The target is a DUF4240 domain-containing protein from Pseudomonadota: MAWTVFEYLYRDADNHKAFGKVALEGVGADADWSAALKKLDEELYFVAEQVGLPPLYDRLYRWSENAPTDSDHYWHEFIAISVLDESILPTDISPVGTTEAFLDRLMGVGSWNIRPS

The starting binder is a nanobody: QVQLQESGGGLVQAGGSLRLSCAASGRTIFVFYMGWYRQAPGKEREFVATITYSGSTNYADSVKGRFTISRDNAKNTVYLQMNSLKPEDTAVYYCAASTRYVASGSYLDEDDVTFWGQGTQVTVSS

Backbone model:
Amino acid sequence: MAWTVFEYLYRDADNHKAFGKVALEGVGADADWSAALKKLDEELYFVAEQVGLPPLYDRLYRWSENAPTDSDHYWHEFIAISVLDESILPTDISPVGTTEAFLDRLMGVGSWNIRPS
Amino acid sequence: QVQLQESGGGLVQAGGSLRLSCAASGRTIFVFYMGWYRQAPGKEREFVATITYSGSTNYADSVKGRFTISRDNAKNTVYLQMNSLKPEDTAVYYCAASTRYVASGSYLDEDDVTFWGQGTQVTVSS
Repeated sequence: MAWTVFEYLYRDADNHKAFGKVALEGVGADADWSAALKKLDEELYFVAEQVGLPPLYDRLYRWSENAPTDSDHYWHEFIAISVLDESILPTDISPVGTTEAFLDRLMGVGSWNIRPS
Repeated sequence: QVQLQESGGGLVQAGGSLRLSCAASGRTIFVFYMGWYRQAPGKEREFVATITYSGSTNYADSVKGRFTISRDNAKNTVYLQMNSLKPEDTAVYYCAASTRYVASGSYLDEDDVTFWGQGTQVTVSS
């Protein structure tokens, strides 16, 4: 069994960062990842909730007494994808579903809502 | 595990051409990058060219305009067409592949290489 680790971050207007890693069960086909990564804004930006990933900005608000300002975006940034050829996940990475389900969600996004609704 | 096998190296006169090939076998893991590094005697290994699965390429400045990387995903093979060869291109050329894809990533960082080939010698005589 293989796992795909998806790494991403949230960056507020003051360049404070929160980092996240999630595990997806299985490995996507090369073509599926190419198409899916092109759905990201500038092949980099996405809104975590819209693709079924935990938002990271709540972690920053524990460190800061300030909510996101009007100039802040809720963009998360894709960092990396890594394939693990192991049947057991490292303890610091939680599974969030299958690679297939994630890619389906990402491909199904029509527009990015960069402000919370 | 992926195994990488290079071919196509040899001896060529300056101004000549060679085409390197690298075939990946045993692929059970998605490979985002394939590329080439080289190491001349007494020097550190250096980046030459990389190509992603989607065909995006990046080249070292020293080879831009002379070298072309391409990839045949159906054959799991990467190619390096080397034209206008110079004596300073003399090196062992290593095929490289990575199962890690980074967002800024038309460039394959040497530290992110997952699999290396055994290397093939290219010698360019003056």

The site spans a target helix bearing Asp30, Trp33 and Leu37, and a strand running from Phe78 to Val83. The binder's CDR3 loop pairs with that strand, while CDR1 and CDR2 meet the helix. Residues are numbered sequentially along each chain, not by an antibody scheme. All structures and binding outcomes here are computational estimates, and none has been measured.

## Mutant 1: S104R

Q: What does S104R do in CDR3 of the starting binder?

A: Predicted affinity is higher. Ser104 has no consistent partner, whereas arginine forms a salt bridge with target Glu42, hydrogen-bonds to its backbone and rests against target Leu44. Its length and positive charge probably both help. This becomes the best design so far, and S104R carries forward.

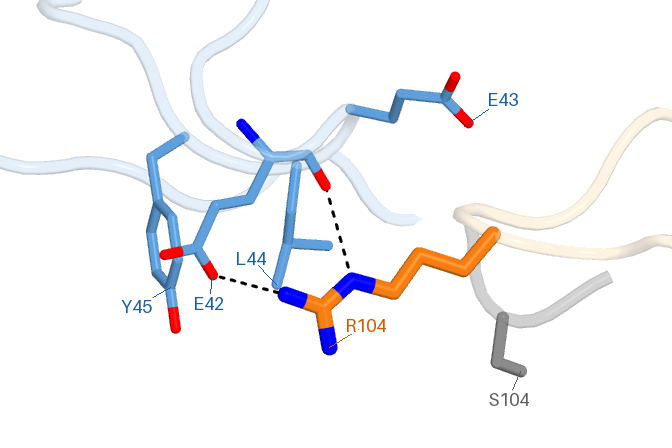
S104R near target Glu42, Glu43, Leu44 and Tyr45, with the old side chain gray, the new one orange and target residues blue. Throughout, dashed lines are the polar contacts of just the one model drawn; the text goes by what most predictions agree on, which may be fewer bonds.

## Mutant 2: R100N

Q: How does R100N, also in CDR3, compare with the best design so far?

A: It is far inferior by the score. Arg100 makes a salt bridge with target Glu7 and a hydrogen bond to target Ser82. The mutant has no reliable bound position, perhaps because asparagine is shorter and uncharged.

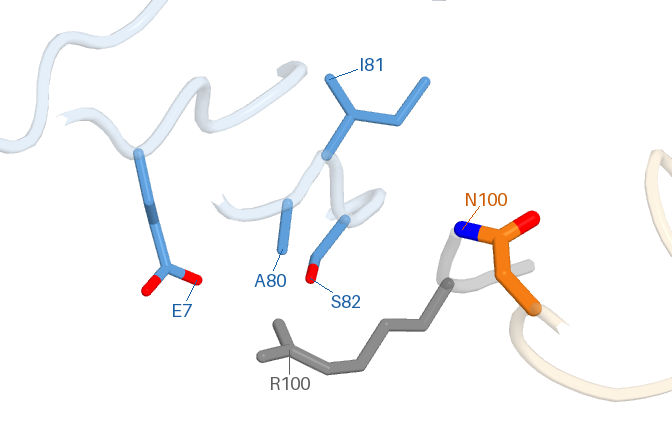
R100N overlaid on the earlier pose, near target Glu7 and Ser82.

## Mutant 3: F30V and R100G

Q: What follows from pairing F30V in CDR1 with R100G in CDR3?

A: The modelled interaction gets weaker, and the binder sits differently. Phe30 lies against target Val27, Asp30 and Trp33, but Val30 meets Leu37, Phe78 and Ile81, pairing with the Ile81 backbone. Gly100 loses the arginine's bonds and only grazes target Arg11 and Glu77. Either replacement could drive the shift.

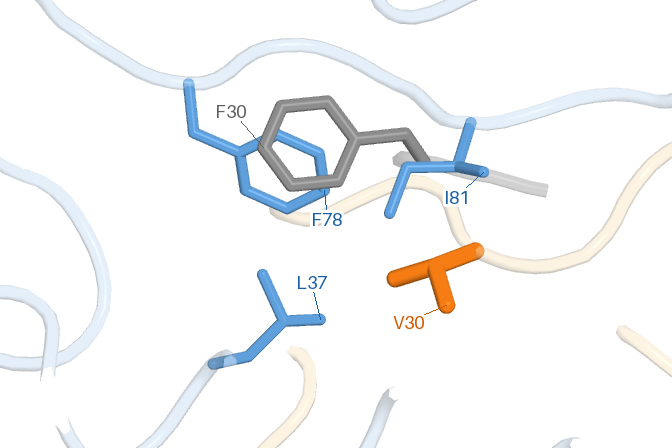
F30V near target Leu37, Phe78 and Ile81, with the old binder overlaid on the new pose.

## Mutant 4: Y101R

Q: What is the effect of Y101R in CDR3?

A: Predicted affinity is much lower, with no dependable binding arrangement. Tyr101 covers target Leu37, Phe78 and Ile81, and its backbone hydrogen-bonds to that of Ile81. A charged side chain probably suits this nonpolar patch poorly.

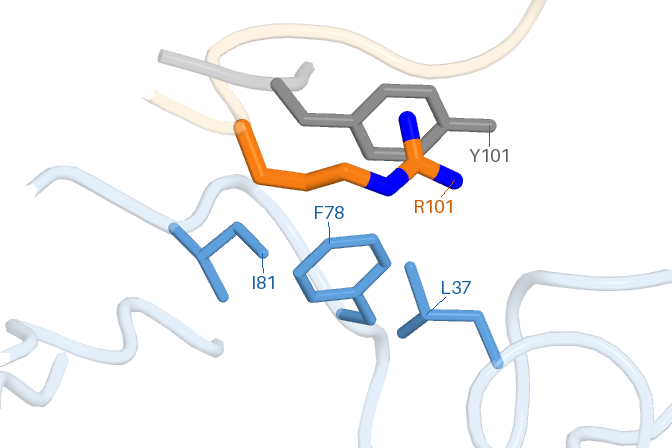
Y101R overlaid on the earlier pose, beside target Leu37, Phe78 and Ile81.

## Mutant 5: R27E and T99Y

Q: How do R27E in CDR1 and T99Y in CDR3 fare together?

A: The modelled interaction gets much weaker, and the binder's placement becomes uncertain. Arg27 has no stable contact here, while Thr99 touches target Val83. Tyrosine may crowd the strand, or glutamate may be repelled by this acidic target, but their effects cannot be separated.

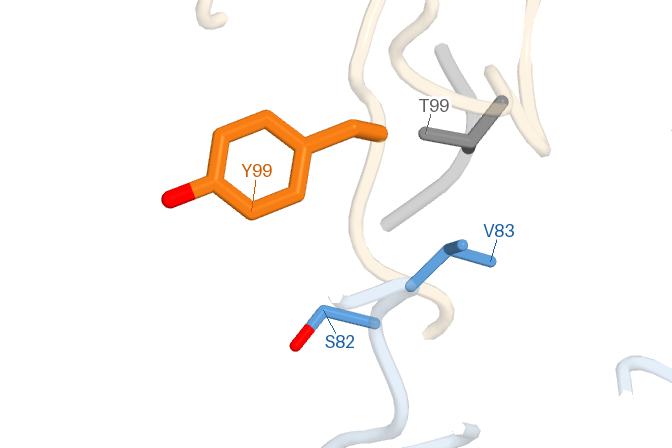
T99Y beside target Ser82 and Val83.

## Mutant 6: A103W

Q: What happens with A103W in CDR3?

A: The mutant is inferior by the score. Ala103 nestles against target Phe78 and Ile79 and shares a backbone hydrogen bond with the latter. Tryptophan yields no trustworthy complex, suggesting too little room for its rings.

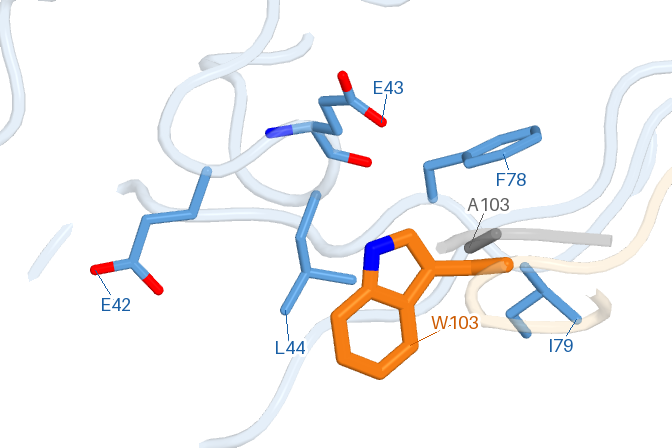
A103W among target Glu42, Leu44, Phe78 and Ile79.

## Mutant 7: F30Y and Y101W

Q: What about two aromatic replacements, F30Y in CDR1 and Y101W in CDR3?

A: Predicted affinity is far lower. Phe30 normally adjoins target Trp33, and Tyr101 the patch around target Phe78, but this mutant cannot be placed reliably. Aromatic character alone seems insufficient at one or both positions.

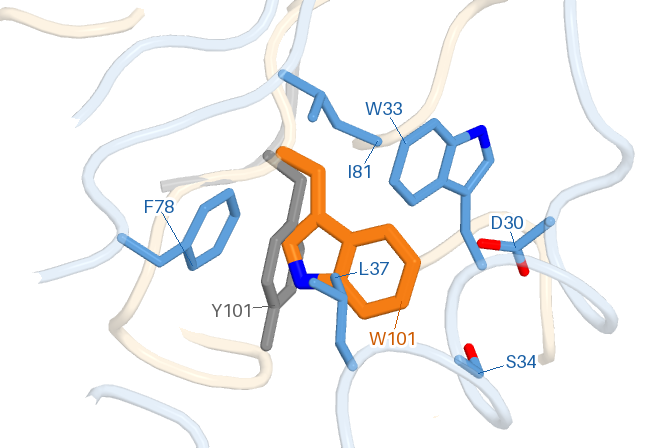
Y101W near target Trp33, Leu37, Phe78 and Ile81.

## Mutant 8: I29R

Q: Where does I29R in CDR1 rank?

A: It is about level by the score. Ile29 has no persistent contact in the best design so far, and arginine merely brushes target Val27. Binder Phe30 trades target Asp30 for Ala2, while binder Phe32 picks up Asp30. These shifts appear to matter little, and Ile29 stays.

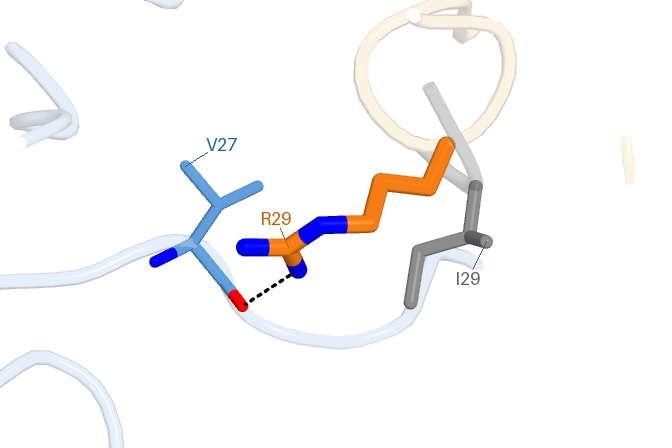
I29R beside target Val27.

## Mutant 9: F32D and Y101F

Q: What comes of F32D in CDR1 with Y101F in CDR3?

A: The modelled interaction gets far weaker, leaving no clear bound arrangement. Phe32 lies against target Trp33 and Ile81, where burying a charged aspartate would probably be costly. Position 101 loses only its hydroxyl beside the target's nonpolar patch, but that may contribute too.

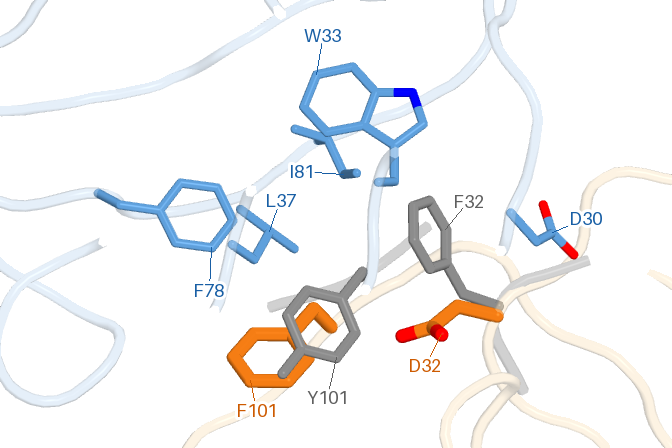
F32D and Y101F overlaid on the earlier pose, near target Trp33, Leu37, Phe78 and Ile81.

## Mutant 10: I29F and Y101R

Q: How does I29F in CDR1 combine with Y101R in CDR3?

A: The pair is far inferior by the score and gives no credible complex. Ile29 lacks a regular partner, whereas Tyr101 covers target Leu37, Phe78 and Ile81. Y101R alone causes a large predicted loss, so it could account for this one.

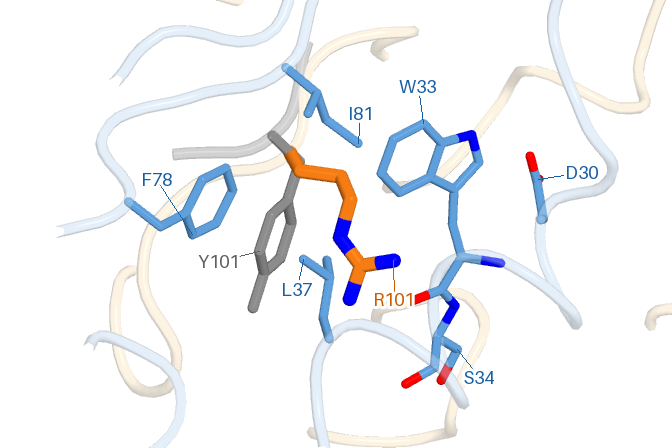
Y101R overlaid on the earlier pose, near target Trp33, Leu37, Phe78 and Ile81.

## Mutant 11: Y53R

Q: What does Y53R do in CDR2?

A: Predicted affinity is much lower. Tyr53 leans on target Asp30 and Ala31, and with arginine the binder finds no well-defined position. Despite the nearby negative charge, this spot seems to prefer an uncharged packing surface.

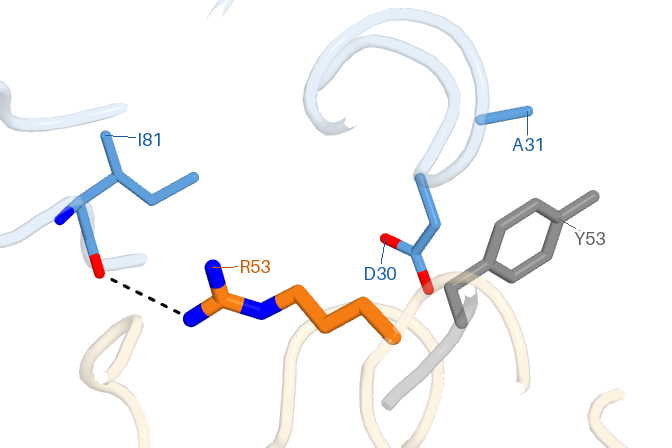
Y53R near target Asp30, Ala31 and Ile81.

## Mutant 12: F32W

Q: How does the binder respond to F32W in CDR1?

A: Predicted affinity is essentially unchanged. Phe32 contacts target Trp33 and Ile81, while tryptophan meets target Ser34 instead. The exchange appears roughly even, and Phe32 is retained.

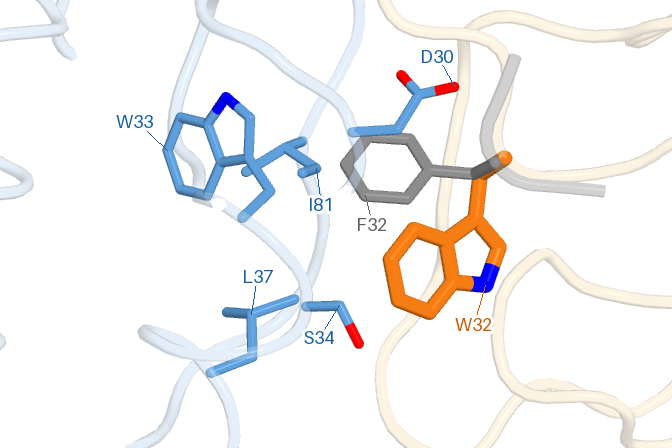
F32W beside target Trp33, Ser34 and Ile81.

## Mutant 13: F30N and A103F

Q: What results from F30N in CDR1 plus A103F in CDR3?

A: The modelled interaction gets much weaker, and its geometry is uncertain. One replacement removes a ring from beside target Val27, Asp30 and Trp33, and the other adds one where alanine fits against target Phe78 and Ile79. Crowding would agree with A103W, though either change may contribute.

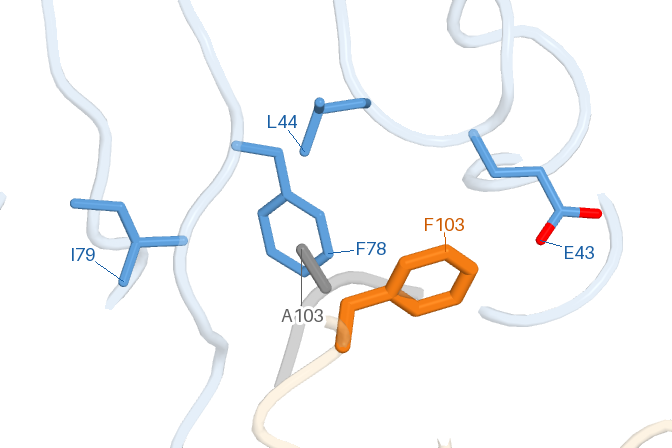
A103F overlaid on the earlier pose, near target Leu44, Phe78 and Ile79.

## Mutant 14: Y53L

Q: How does Y53L in CDR2 compare?

A: The modelled interaction holds about steady. Leucine keeps the contact with target Asp30 and exchanges Ala31 for Trp33 and Ser34. A ring thus seems optional here, although the replacement is not carried forward.

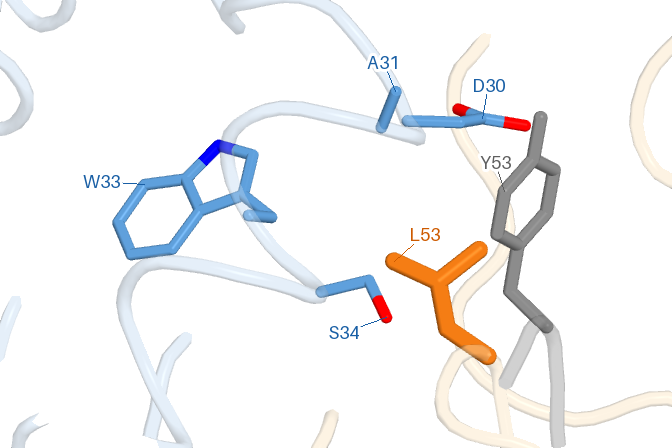
Y53L beside target Asp30, Ala31, Trp33 and Ser34.

## Mutant 15: Y53W

Q: And what does Y53W do at the same position?

A: Predicted affinity is higher. Where tyrosine meets target Asp30 and Ala31, tryptophan spans Asp30, Trp33, Ser34 and Leu37, hydrogen-bonding to Ser34 and the Asp30 backbone. This fit along the helix probably outweighs binder Phe30 losing touch with target Val27. Y53W joins S104R in the best design so far.

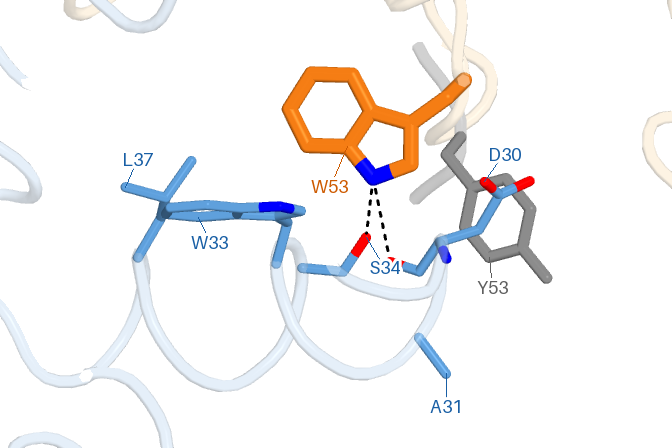
Y53W beside target Asp30, Trp33, Ser34 and Leu37.

## Mutant 16: A103I and R104Y

Q: What happens when CDR3 takes both A103I and R104Y?

A: The mutant is far inferior by the score, with no reliable placement. Branched isoleucine may crowd target Phe78 and Ile79, and tyrosine cannot reproduce the salt bridge to target Glu42. Their separate shares are unknown.

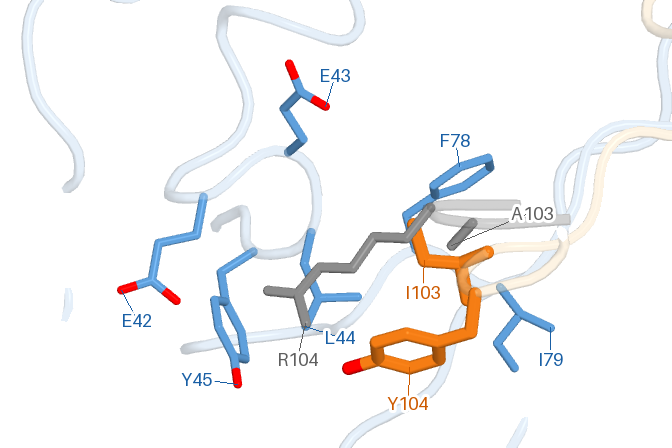
A103I and R104Y near target Glu42, Leu44, Phe78 and Ile79.

## Mutant 17: R100P and R104G

Q: How do R100P and R104G in CDR3 fare?

A: Predicted affinity is far lower, and no convincing complex emerges. The side chains that form salt bridges with target Glu7 and Glu42 are both gone. Proline may also distort the segment that pairs with the target strand.

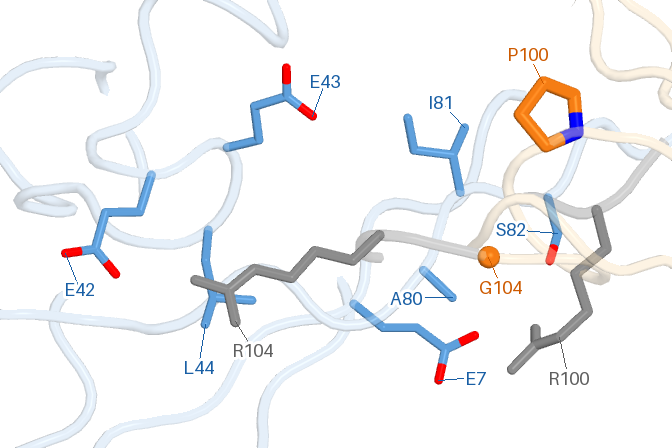
R100P and R104G overlaid on the earlier pose, near target Glu7, Glu42, Leu44 and Ser82.

## Mutant 18: F30G and W53M

Q: What comes of F30G in CDR1 with W53M in CDR2?

A: The modelled interaction gets stronger. Gly30 gives up the ring's contacts with target Ala29, Asp30 and Trp33, but its backbone hydrogen-bonds to Asp30. Met53 stays against target Asp30, Trp33 and Ser34, without tryptophan's hydrogen bonds or its reach to Leu37.

Elsewhere, binder Ile29 meets target Val27, and binder Phe32 and Thr99 settle against target Val83, though Thr99 loses a hydrogen bond to that residue's backbone. Glycine may let CDR1 fit more closely, but neither replacement can be credited alone. Both are kept.

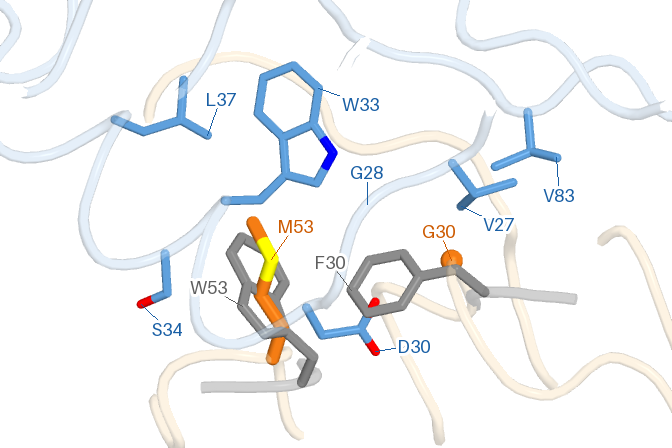
F30G and W53M near target Val27, Asp30, Trp33, Ser34 and Val83.

## What this target wants

The best design overall is mutant 18, which differs from the start by F30G, Y53M and S104R and has far higher predicted affinity: QVQLQESGGGLVQAGGSLRLSCAASGRTIGVFYMGWYRQAPGKEREFVATITMSGSTNYADSVKGRFTISRDNAKNTVYLQMNSLKPEDTAVYYCAASTRYVARGSYLDEDDVTFWGQGTQVTVSS

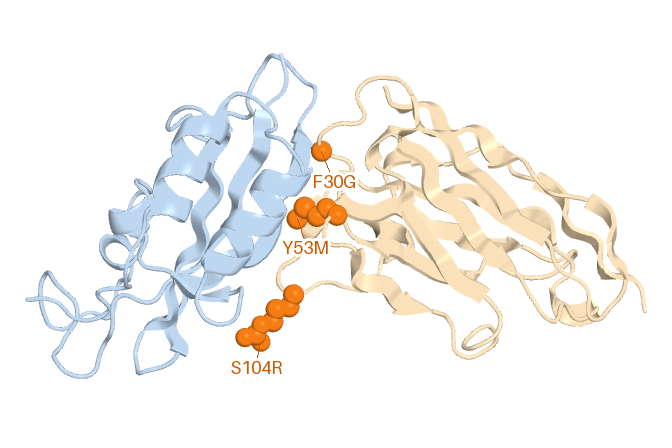
The final complex, with the target pale blue, the binder pale orange and side chains that differ from the start as orange spheres.

The predictions favor a CDR3 whose backbone pairs with target Ile79, Ile81 and Val83, with tyrosine at binder position 101 over the nonpolar patch and a small alanine at 103. Long, positive side chains at 100 and 104 reach target Glu7 and Glu42. Binder Arg27 also forms a salt bridge with target Asp85 in the final model, though its value is not isolated.

Against the helix, they favor an aromatic residue at binder position 32 and a sizeable hydrophobic one at 53: tryptophan or, better still, methionine together with Gly30. They argue against arginine at 53 or 101, bulk at 103 and the loss of Arg100. Aspartate at 32 and tyrosine at 99 also look unfavorable, although that evidence comes only from paired replacements.